Scientist: The target is UPF0102 protein KC950_01760, from Candidatus Saccharibacteria bacterium.

Target sequence: MISQSGKVAEQKAAEYLQEQGYKIVATNWRIRVCEIDIVAQKDGCVYFVEVKYRKSQAWGSGLEYITKSKIKQMNFAAEVWMGQNNWNSDCSLAAIEIEDEDYKITSFLTDL

Starting minibinder: DEEDQFDENFIQWLKRRIKNGNFDRARLRRILRFLKELLKSGERSGDFDEEDIEFLRRLIRKVEKLL

In silico complex, binder last:
């Protein structure tokens, strides 16, 4: 079950991407063991976006955000999505970090 | 049903990419290594249900046959 704050964070991330010119293709895409928070497109490239929400920055940010294991999971889910959708053009793994009770976008990284 | 057909569609997509030279064996080996790591991690942590575990085992076997 996705928490209420997790749902709001994902919505805020999708809104941010739209403001940045991305077309939202899917949110909360799931099939089998694969999960992708947001699938977005811009300029012929598809982006597989992980959304990370933290209510407080009390502890070292970045240590737990995108692990090597998570990158591998994202890469596999991306391959599955591209196969299901017959996508043969460019792709990128991305992450959006959201913090605080105001759901502030604090980071957007591409090409992970 | 349609979700079960997904597994076969994904394997056929991989076969086409390999046949057309768009997807080399090195990339397929990296996918295989990742799938094995994911299965091992899921079995230890209990994060995956039995259906997901069996899906991973089946997918690993199919990818191995492509190599």
């Amino acid at each position: 079950m996705i928490s209420q704050s997790g749902k709001v964070a994902e919505q805020k991330a999708a809104e941010y991407l739209q403001e940045q010119g991305y077309k939202i293709v899917a949110t909360n895409w799931r099939i089998r063991v694969c999960e992708i928070d947001i699938v977005a497109q811009k300029d012929g490239c598809v982006y597989f976006v992980e959304v990370k929400y933290r209510k407080s920055q009390a502890w070292g940010s970045g240590l737990e955000y995108i692990t090597k294991s998570k990158i591998k999971q994202m890469n596999f889910a991306a391959e599955v999505w591209m196969g299901q959708n017959n996508w043969n053009s460019d792709c990128s793994l991305a992450a959006i970090e959201i913090e605080d009770e105001d759901y502030k976008i604090t980071s957007f990284l591409t090409d992970l | 049903d349609e979700e079960d057909q997904f597994d076969e569609n994904f394997i056929q997509w991989l076969k086409r990419r390999i046949k057309n030279g768009n997807f080399d064996r090195a990339r397929l080996r990296r996918i295989l290594r990742f799938l094995k790591e994911l299965l091992k991690s899921g079995e230890r942590s209990g994060d995956f249900d039995e259906e997901d575990i069996e899906f991973l085992r089946r997918l690993i076997r199919k990818v191995e046959k492509l190599l």

Colleague: All the structures and outcomes here come from computer prediction, and none has been measured.

Scientist: What happens with E3R and F6L in the binder's first helix?

Colleague: E3 only grazes the target's R32, while F6 rests against its I31, V80 and Q84. The variant ranks lower than the starting design. The model cannot place it reliably, so there are no new contacts to read. Leucine may cover the hydrophobic patch less well, or the new arginine may be repelled by R32.

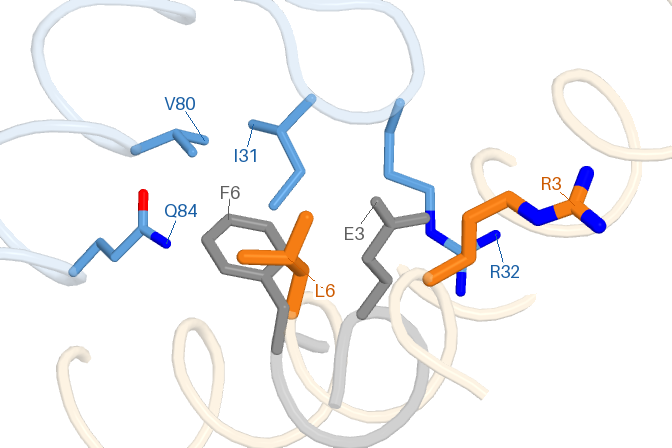
E3R and F6L are overlaid on the earlier pose, with old side chains gray, new ones orange, and target I31, R32, V80 and Q84 blue. Dashes in these pictures mark polar contacts in a single prediction; the description keeps to bonds found in a majority of the models.

Scientist: And R27L with L35M, in the second helix?

Colleague: R27 forms a salt bridge with target E79, and L35 lies against target F76. Predicted binding is reduced, so the starting design stays. Again no dependable pose emerges. Losing the charge pair or fitting a longer side chain beside F76 could each be responsible.

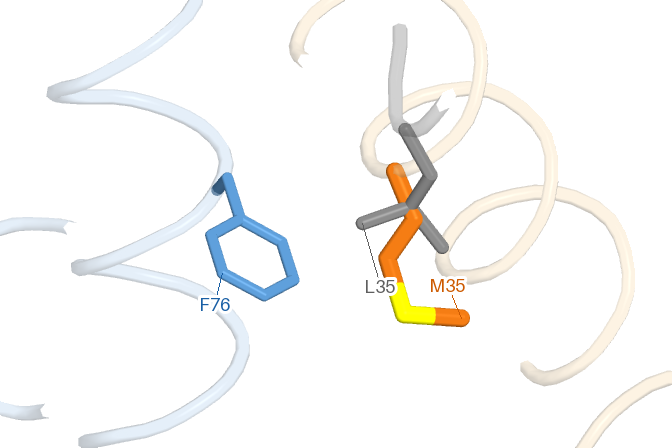
L35M is shown beside target F76.

Scientist: How about F6W and R17K, both in the first helix?

Colleague: F6 sits on the target's I31, V80 and Q84, and R17 just brushes its W87 and N88. The pair is predicted to be tolerated, without displacing the starting design. W6 touches target I31, F76 and V80, and K17 skims N88. The larger ring seems to trade one contact for another.

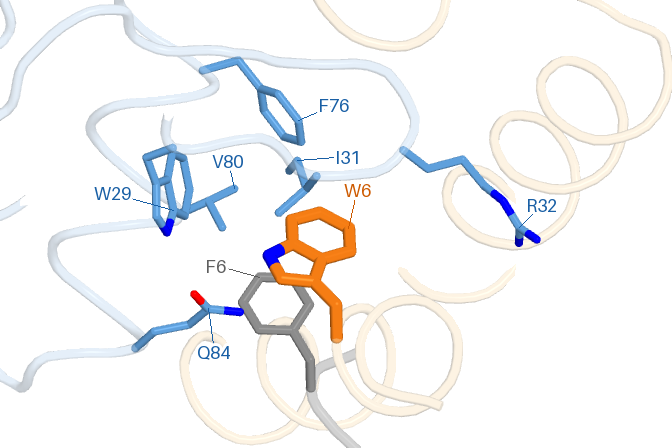
F6W appears among target W29, I31, R32, F76, V80 and Q84.

Scientist: What do F34A and L35A do in the second helix?

Colleague: F34 lies across the target's K72, Q73 and F76, and L35 also meets F76. By the model, this variant is far more likely to bind, and it becomes the running best. Both alanines touch F76, and the binder shifts: its W13 moves from target M82 to Q84, and its R27 gains contact with target M82 and G83. Small side chains probably let the helix settle around the bulky F76, though neither swap can be credited alone.

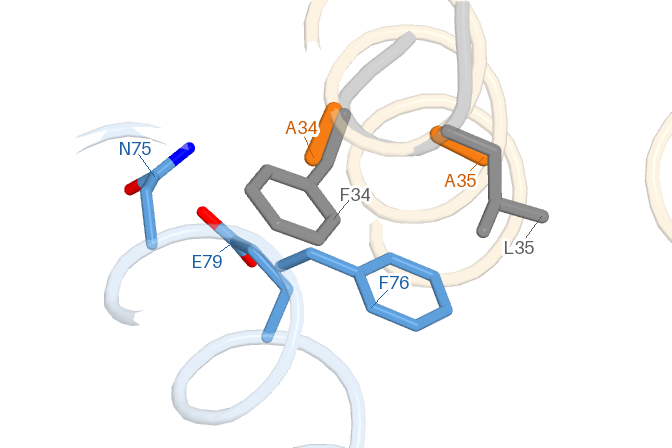
F34A and L35A are shown near target N75, F76 and E79, with the old binder overlaid on the new pose.

Scientist: With those alanines in place, what about R30L and E37S on the same helix?

Colleague: R30 leans on target E79 and forms a salt bridge with it, while E37 hardly reaches target K72. The swaps are predicted to be damaging and are dropped. L30 still touches E79 but cannot pair with its charge, and S37 remains marginal at K72. The lost salt bridge is the likelier cause.

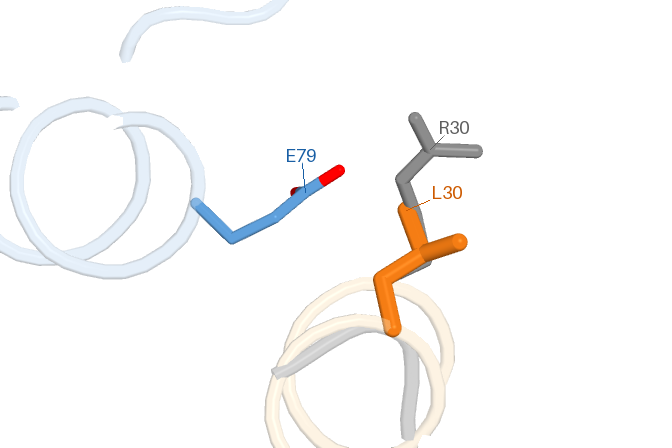
R30L is drawn next to target E79.

Scientist: What comes of D7W and W13L in the first helix?

Colleague: D7 makes a salt bridge with target R32, and W13 contacts target Q84. Predicted binding is greatly improved, and both swaps join the running best. W7 spreads over the target's I31, R32, C34, F76 and V80, while L13 keeps Q84. The binder's F6 and F10 also gain Q84, and its R17 hydrogen-bonds to the target's G83 backbone, although its F48 and L56 lose contacts. Filling a largely hydrophobic patch with an indole ring plausibly outweighs the salt bridge, but W13L may contribute too.

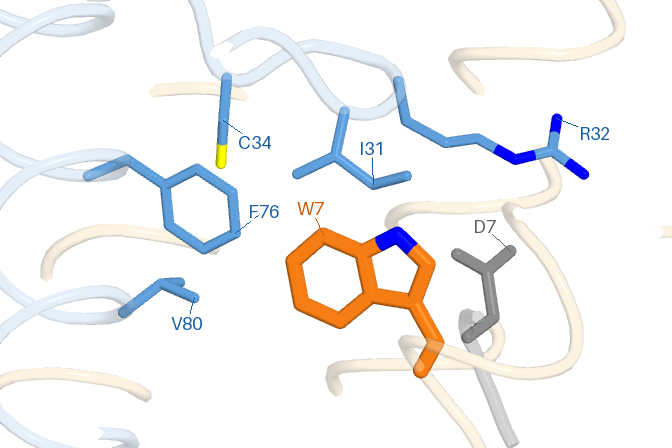
D7W is shown with target I31, R32, C34, F76 and V80, with the old binder overlaid on the new pose.

Scientist: How does R17K fare alongside L59F in the third helix?

Colleague: R17 now hydrogen-bonds to the target backbone at G83 and Q84 and rests on N86. L59 touches target F76. The variant ranks about level with the running best and is not kept. K17 bonds to the G83 backbone and to N86, and F59 stays on F76. Lysine, also a long, positive hydrogen-bond donor, apparently does much of arginine's job.

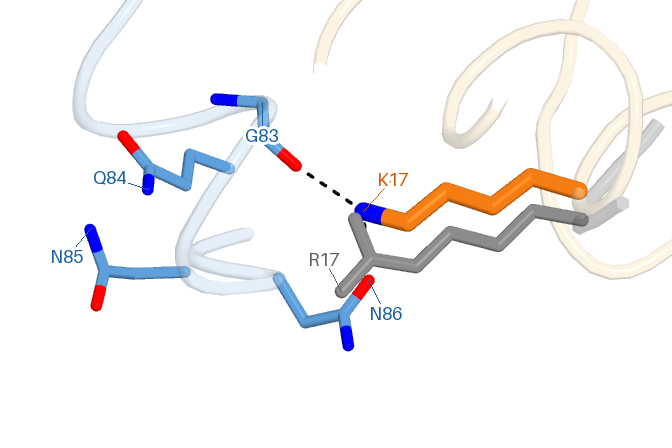
R17K appears beside target G83, Q84, N85 and N86.

Scientist: And R27H with D52Q?

Colleague: R27 pairs with the target's E79, lies along M82 and G83, and bonds to the W87 backbone. D52, in the third helix, touches target V33. Predicted binding is essentially unchanged, so the running best stands. H27 hydrogen-bonds to E79 and keeps M82, while Q52 stays against V33. Hydrogen bonds seem able to replace the salt bridge at position 27.

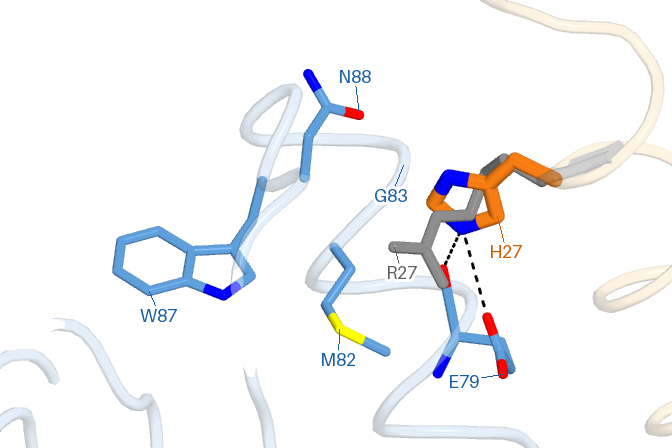
R27H is drawn with target E79, M82, G83, W87 and N88.

Scientist: What about two leucines in the first helix, F10L and R17L?

Colleague: F10 covers the target's V80, G83 and Q84, next to where R17 bonds to the target backbone. This variant ranks far lower. L10 scarcely reaches V80, and L17 touches G83 with a side chain that cannot hydrogen-bond. The binder's W7 also loses target I31 and C34, and its F6 loses Q84. Either swap, or both, may unseat the first helix.

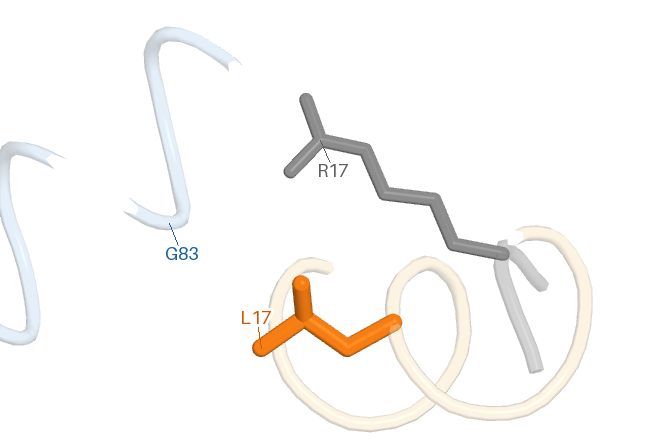
R17L is shown by target G83, with the old binder overlaid on the new pose.

Scientist: What does the model make of R17T and D52A?

Colleague: R17 holds the backbone of target G83 and Q84, and D52 sits against target V33. The pair is predicted to be severely damaging. T17 makes no lasting contact, A52 only grazes target R32 and V33, and the binder's W7 again slips off I31 and C34. Threonine is probably too short to reach the end of the target helix, though the weaker contact at position 52 could matter as well.

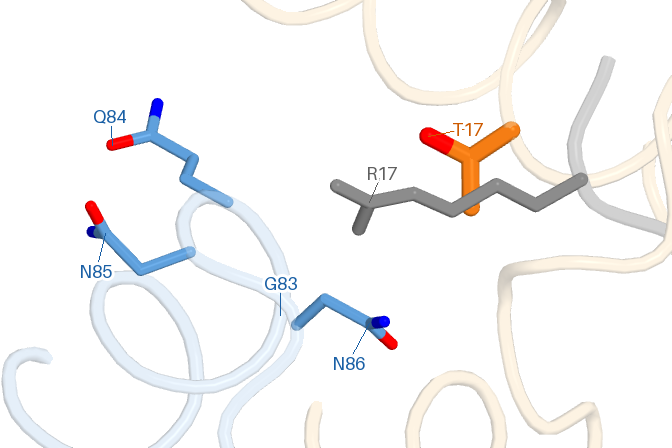
R17T appears with target G83, Q84, N85 and N86.

Scientist: And W7S together with F55K?

Colleague: W7 occupies the patch formed by the target's I31, R32, C34, F76 and V80, and F55, in the third helix, lies on R32. By the model, the variant is less likely to bind. S7 has no stable partner, and K55 still touches R32 but puts positive charge beside positive charge. Both the vacated patch and the repulsion are plausible costs.

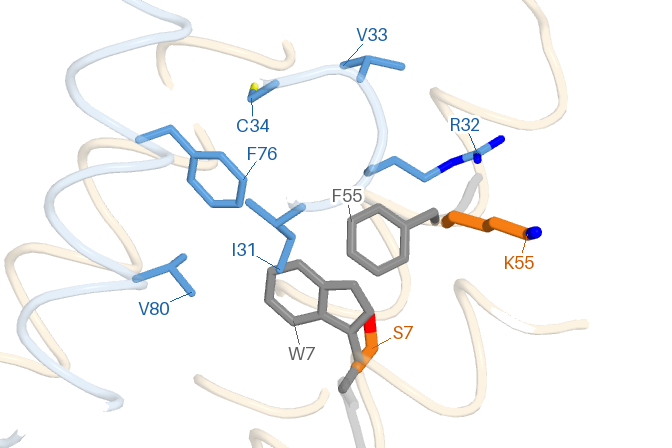
W7S and F55K are shown around target I31, R32, V33, C34, F76 and V80.

Scientist: How do R27Q and L59I compare with the running best?

Colleague: R27 spans the target's E79, M82, G83 and W87, and L59 meets its F76. They rank about the same, and neither is carried forward. Q27 gives up the salt bridge but bonds to the backbone of M82 and W87, while I59 has no consistent contact. The binder's W7 and D52 gain polar links to target R32, which may offset those losses.

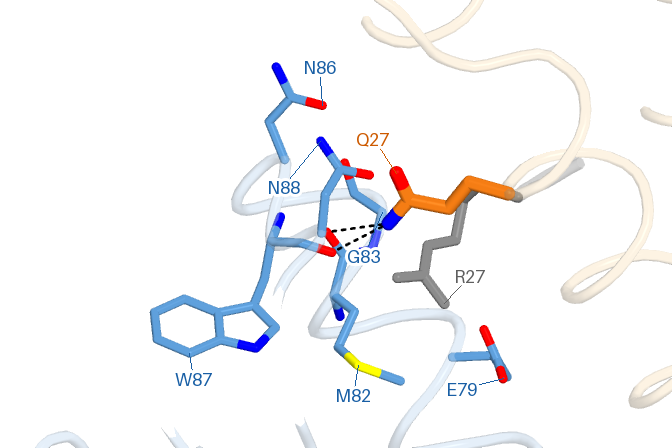
R27Q is drawn among target E79, M82, G83, N86, W87 and N88.

Scientist: What happens when E3D accompanies F6W?

Colleague: In the running best, E3 touches target I31 and forms a salt bridge with R32, and F6 contacts target I31 and Q84. The pair is predicted to be advantageous, making this the new running best. D3 nestles against I31 and R32 and bonds to the R32 backbone, as the binder's W7 now does too. W6 reaches across target W29, I31, V80 and Q84. Since F6W with R17K made no difference earlier, the gain may depend on D3 or on the swaps adopted since.

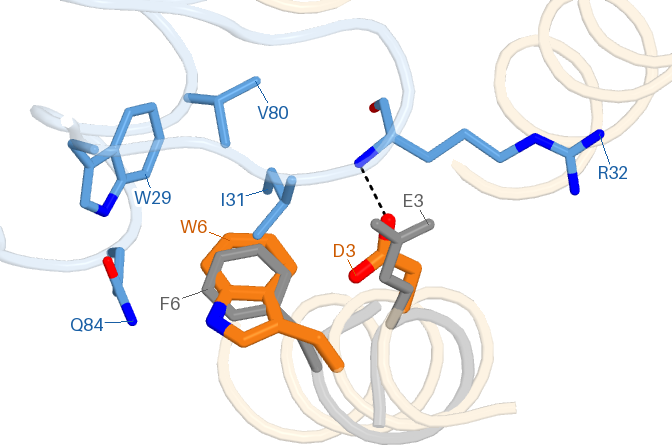
F6W and E3D appear with target W29, I31, R32, V80 and Q84.

Scientist: From there, what about E37W and D52F?

Colleague: Both acids now form salt bridges, E37 with target K72 and D52 with target R32, and D52 also touches V33. Predicted binding is sharply reduced. W37 lies on target K72 and N75, and F52 keeps V33, but both charge pairs disappear, as does the bond from the binder's W7 to the R32 backbone. Glutamine was tolerated at 52, so the trouble may be bulk there, lost charge at 37, or the combination.

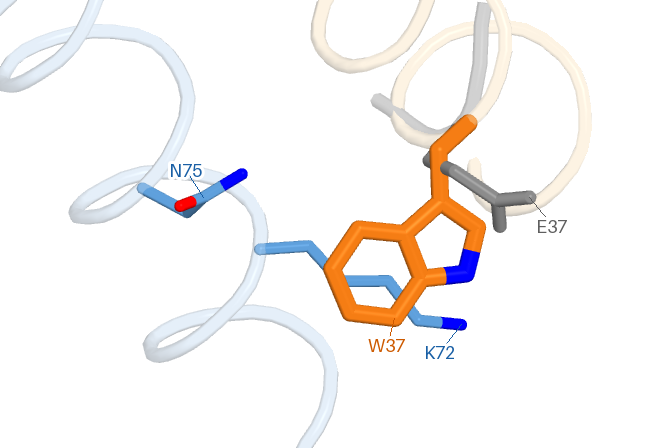
E37W is shown next to target K72 and N75.

Scientist: And F10V with A35F?

Colleague: F10 rests on the target's V80 and Q84, and A35 on its F76. The model finds this variant far less likely to bind. It gives no trustworthy pose, so contacts cannot explain the result. Valine may be too short at 10, and a ring at 35 may crowd F76.

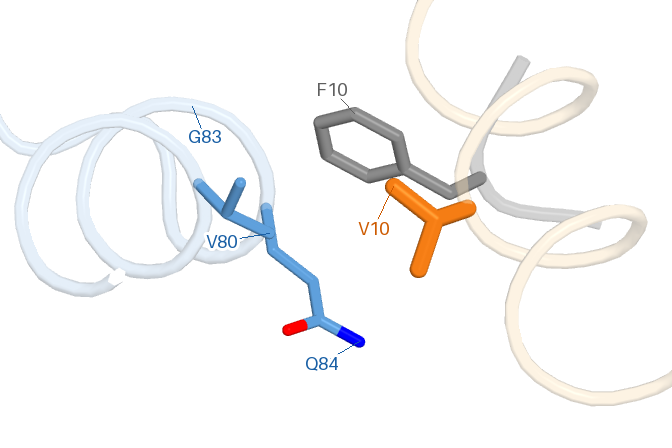
F10V is drawn near target V80, G83 and Q84.

Scientist: What does the loop swap F23Q do, paired with L59I?

Colleague: F23 touches target G83, and L59 touches target F76. The swaps are predicted to be tolerated, leaving the running best as it is. Neither Q23 nor I59 keeps a persistent contact, which suggests that both positions are peripheral.

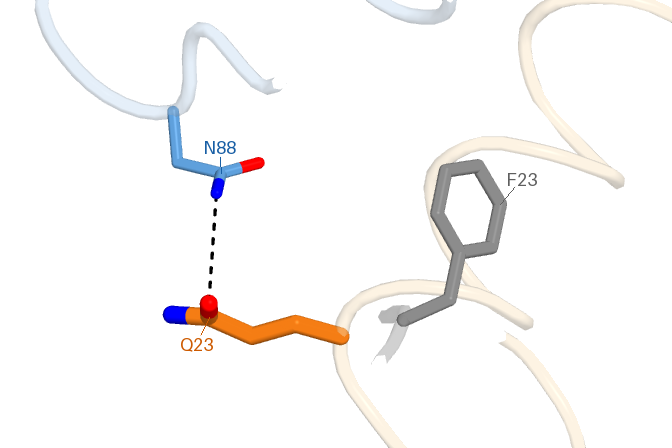
F23Q is shown with target N88, with the old binder overlaid on the new pose.

Scientist: How about F10M and L56F?

Colleague: F10 lies on the target's V80 and Q84, and L56, in the third helix, on its V33 and F76. Predicted binding is about unchanged, and the variant is not adopted. M10 contacts target G83 and Q84, and F56 meets target R32 and F76. Long, flexible methionine may fill in for the ring better than branched leucine or valine, although each came with a different second swap.

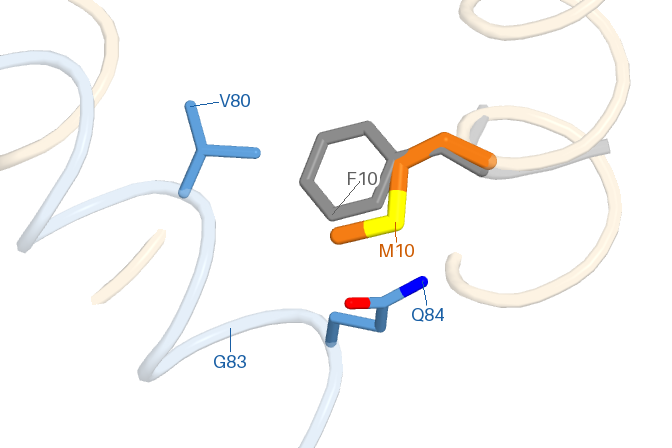
F10M appears beside target V80, G83 and Q84.

Scientist: Which design comes out best overall?

Colleague: The one carrying E3D, F6W, D7W, W13L, F34A and L35A. It ranks far higher than the start, and its interface is predicted with confidence.

Final sequence: DEDDQWWENFIQLLKRRIKNGNFDRARLRRILRAAKELLKSGERSGDFDEEDIEFLRRLIRKVEKLL

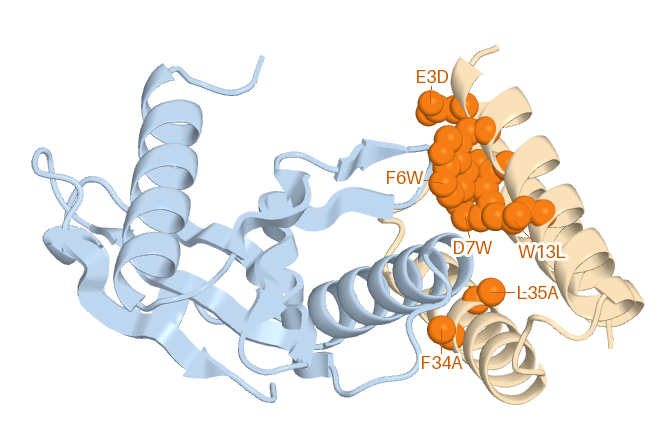
The whole final complex shows the target in pale blue and the binder in pale orange, with side chains that differ from the start as orange spheres.

Scientist: So what does this target want from a binder?

Colleague: The predictions favor large aromatic side chains along the first helix, with tryptophans at 6 and 7 covering the target's W29, I31, C34, F76 and V80, and phenylalanine or methionine at 10. They also favor a long donor, arginine or lysine, at 17 for the backbone around target G83, and alanines at 34 and 35 against target F76.

Around that core they favor complementary charges: arginine at 30 for target E79, glutamate at 37 for target K72, and acids at 3, 4 and 52 near target R32, though glutamine also serves at 52. Binder position 27 accepts other polar side chains, and 23, 56 and 59 show some latitude.

Because the swaps came in pairs, the cautions are inferences. The predictions disfavor shrinking 6 or 7, leucine or valine at 10, a short or nonpolar residue at 17, and bulk at 35. They also argue against replacing the charged rim with hydrophobic residues, or adding positive charge near target R32.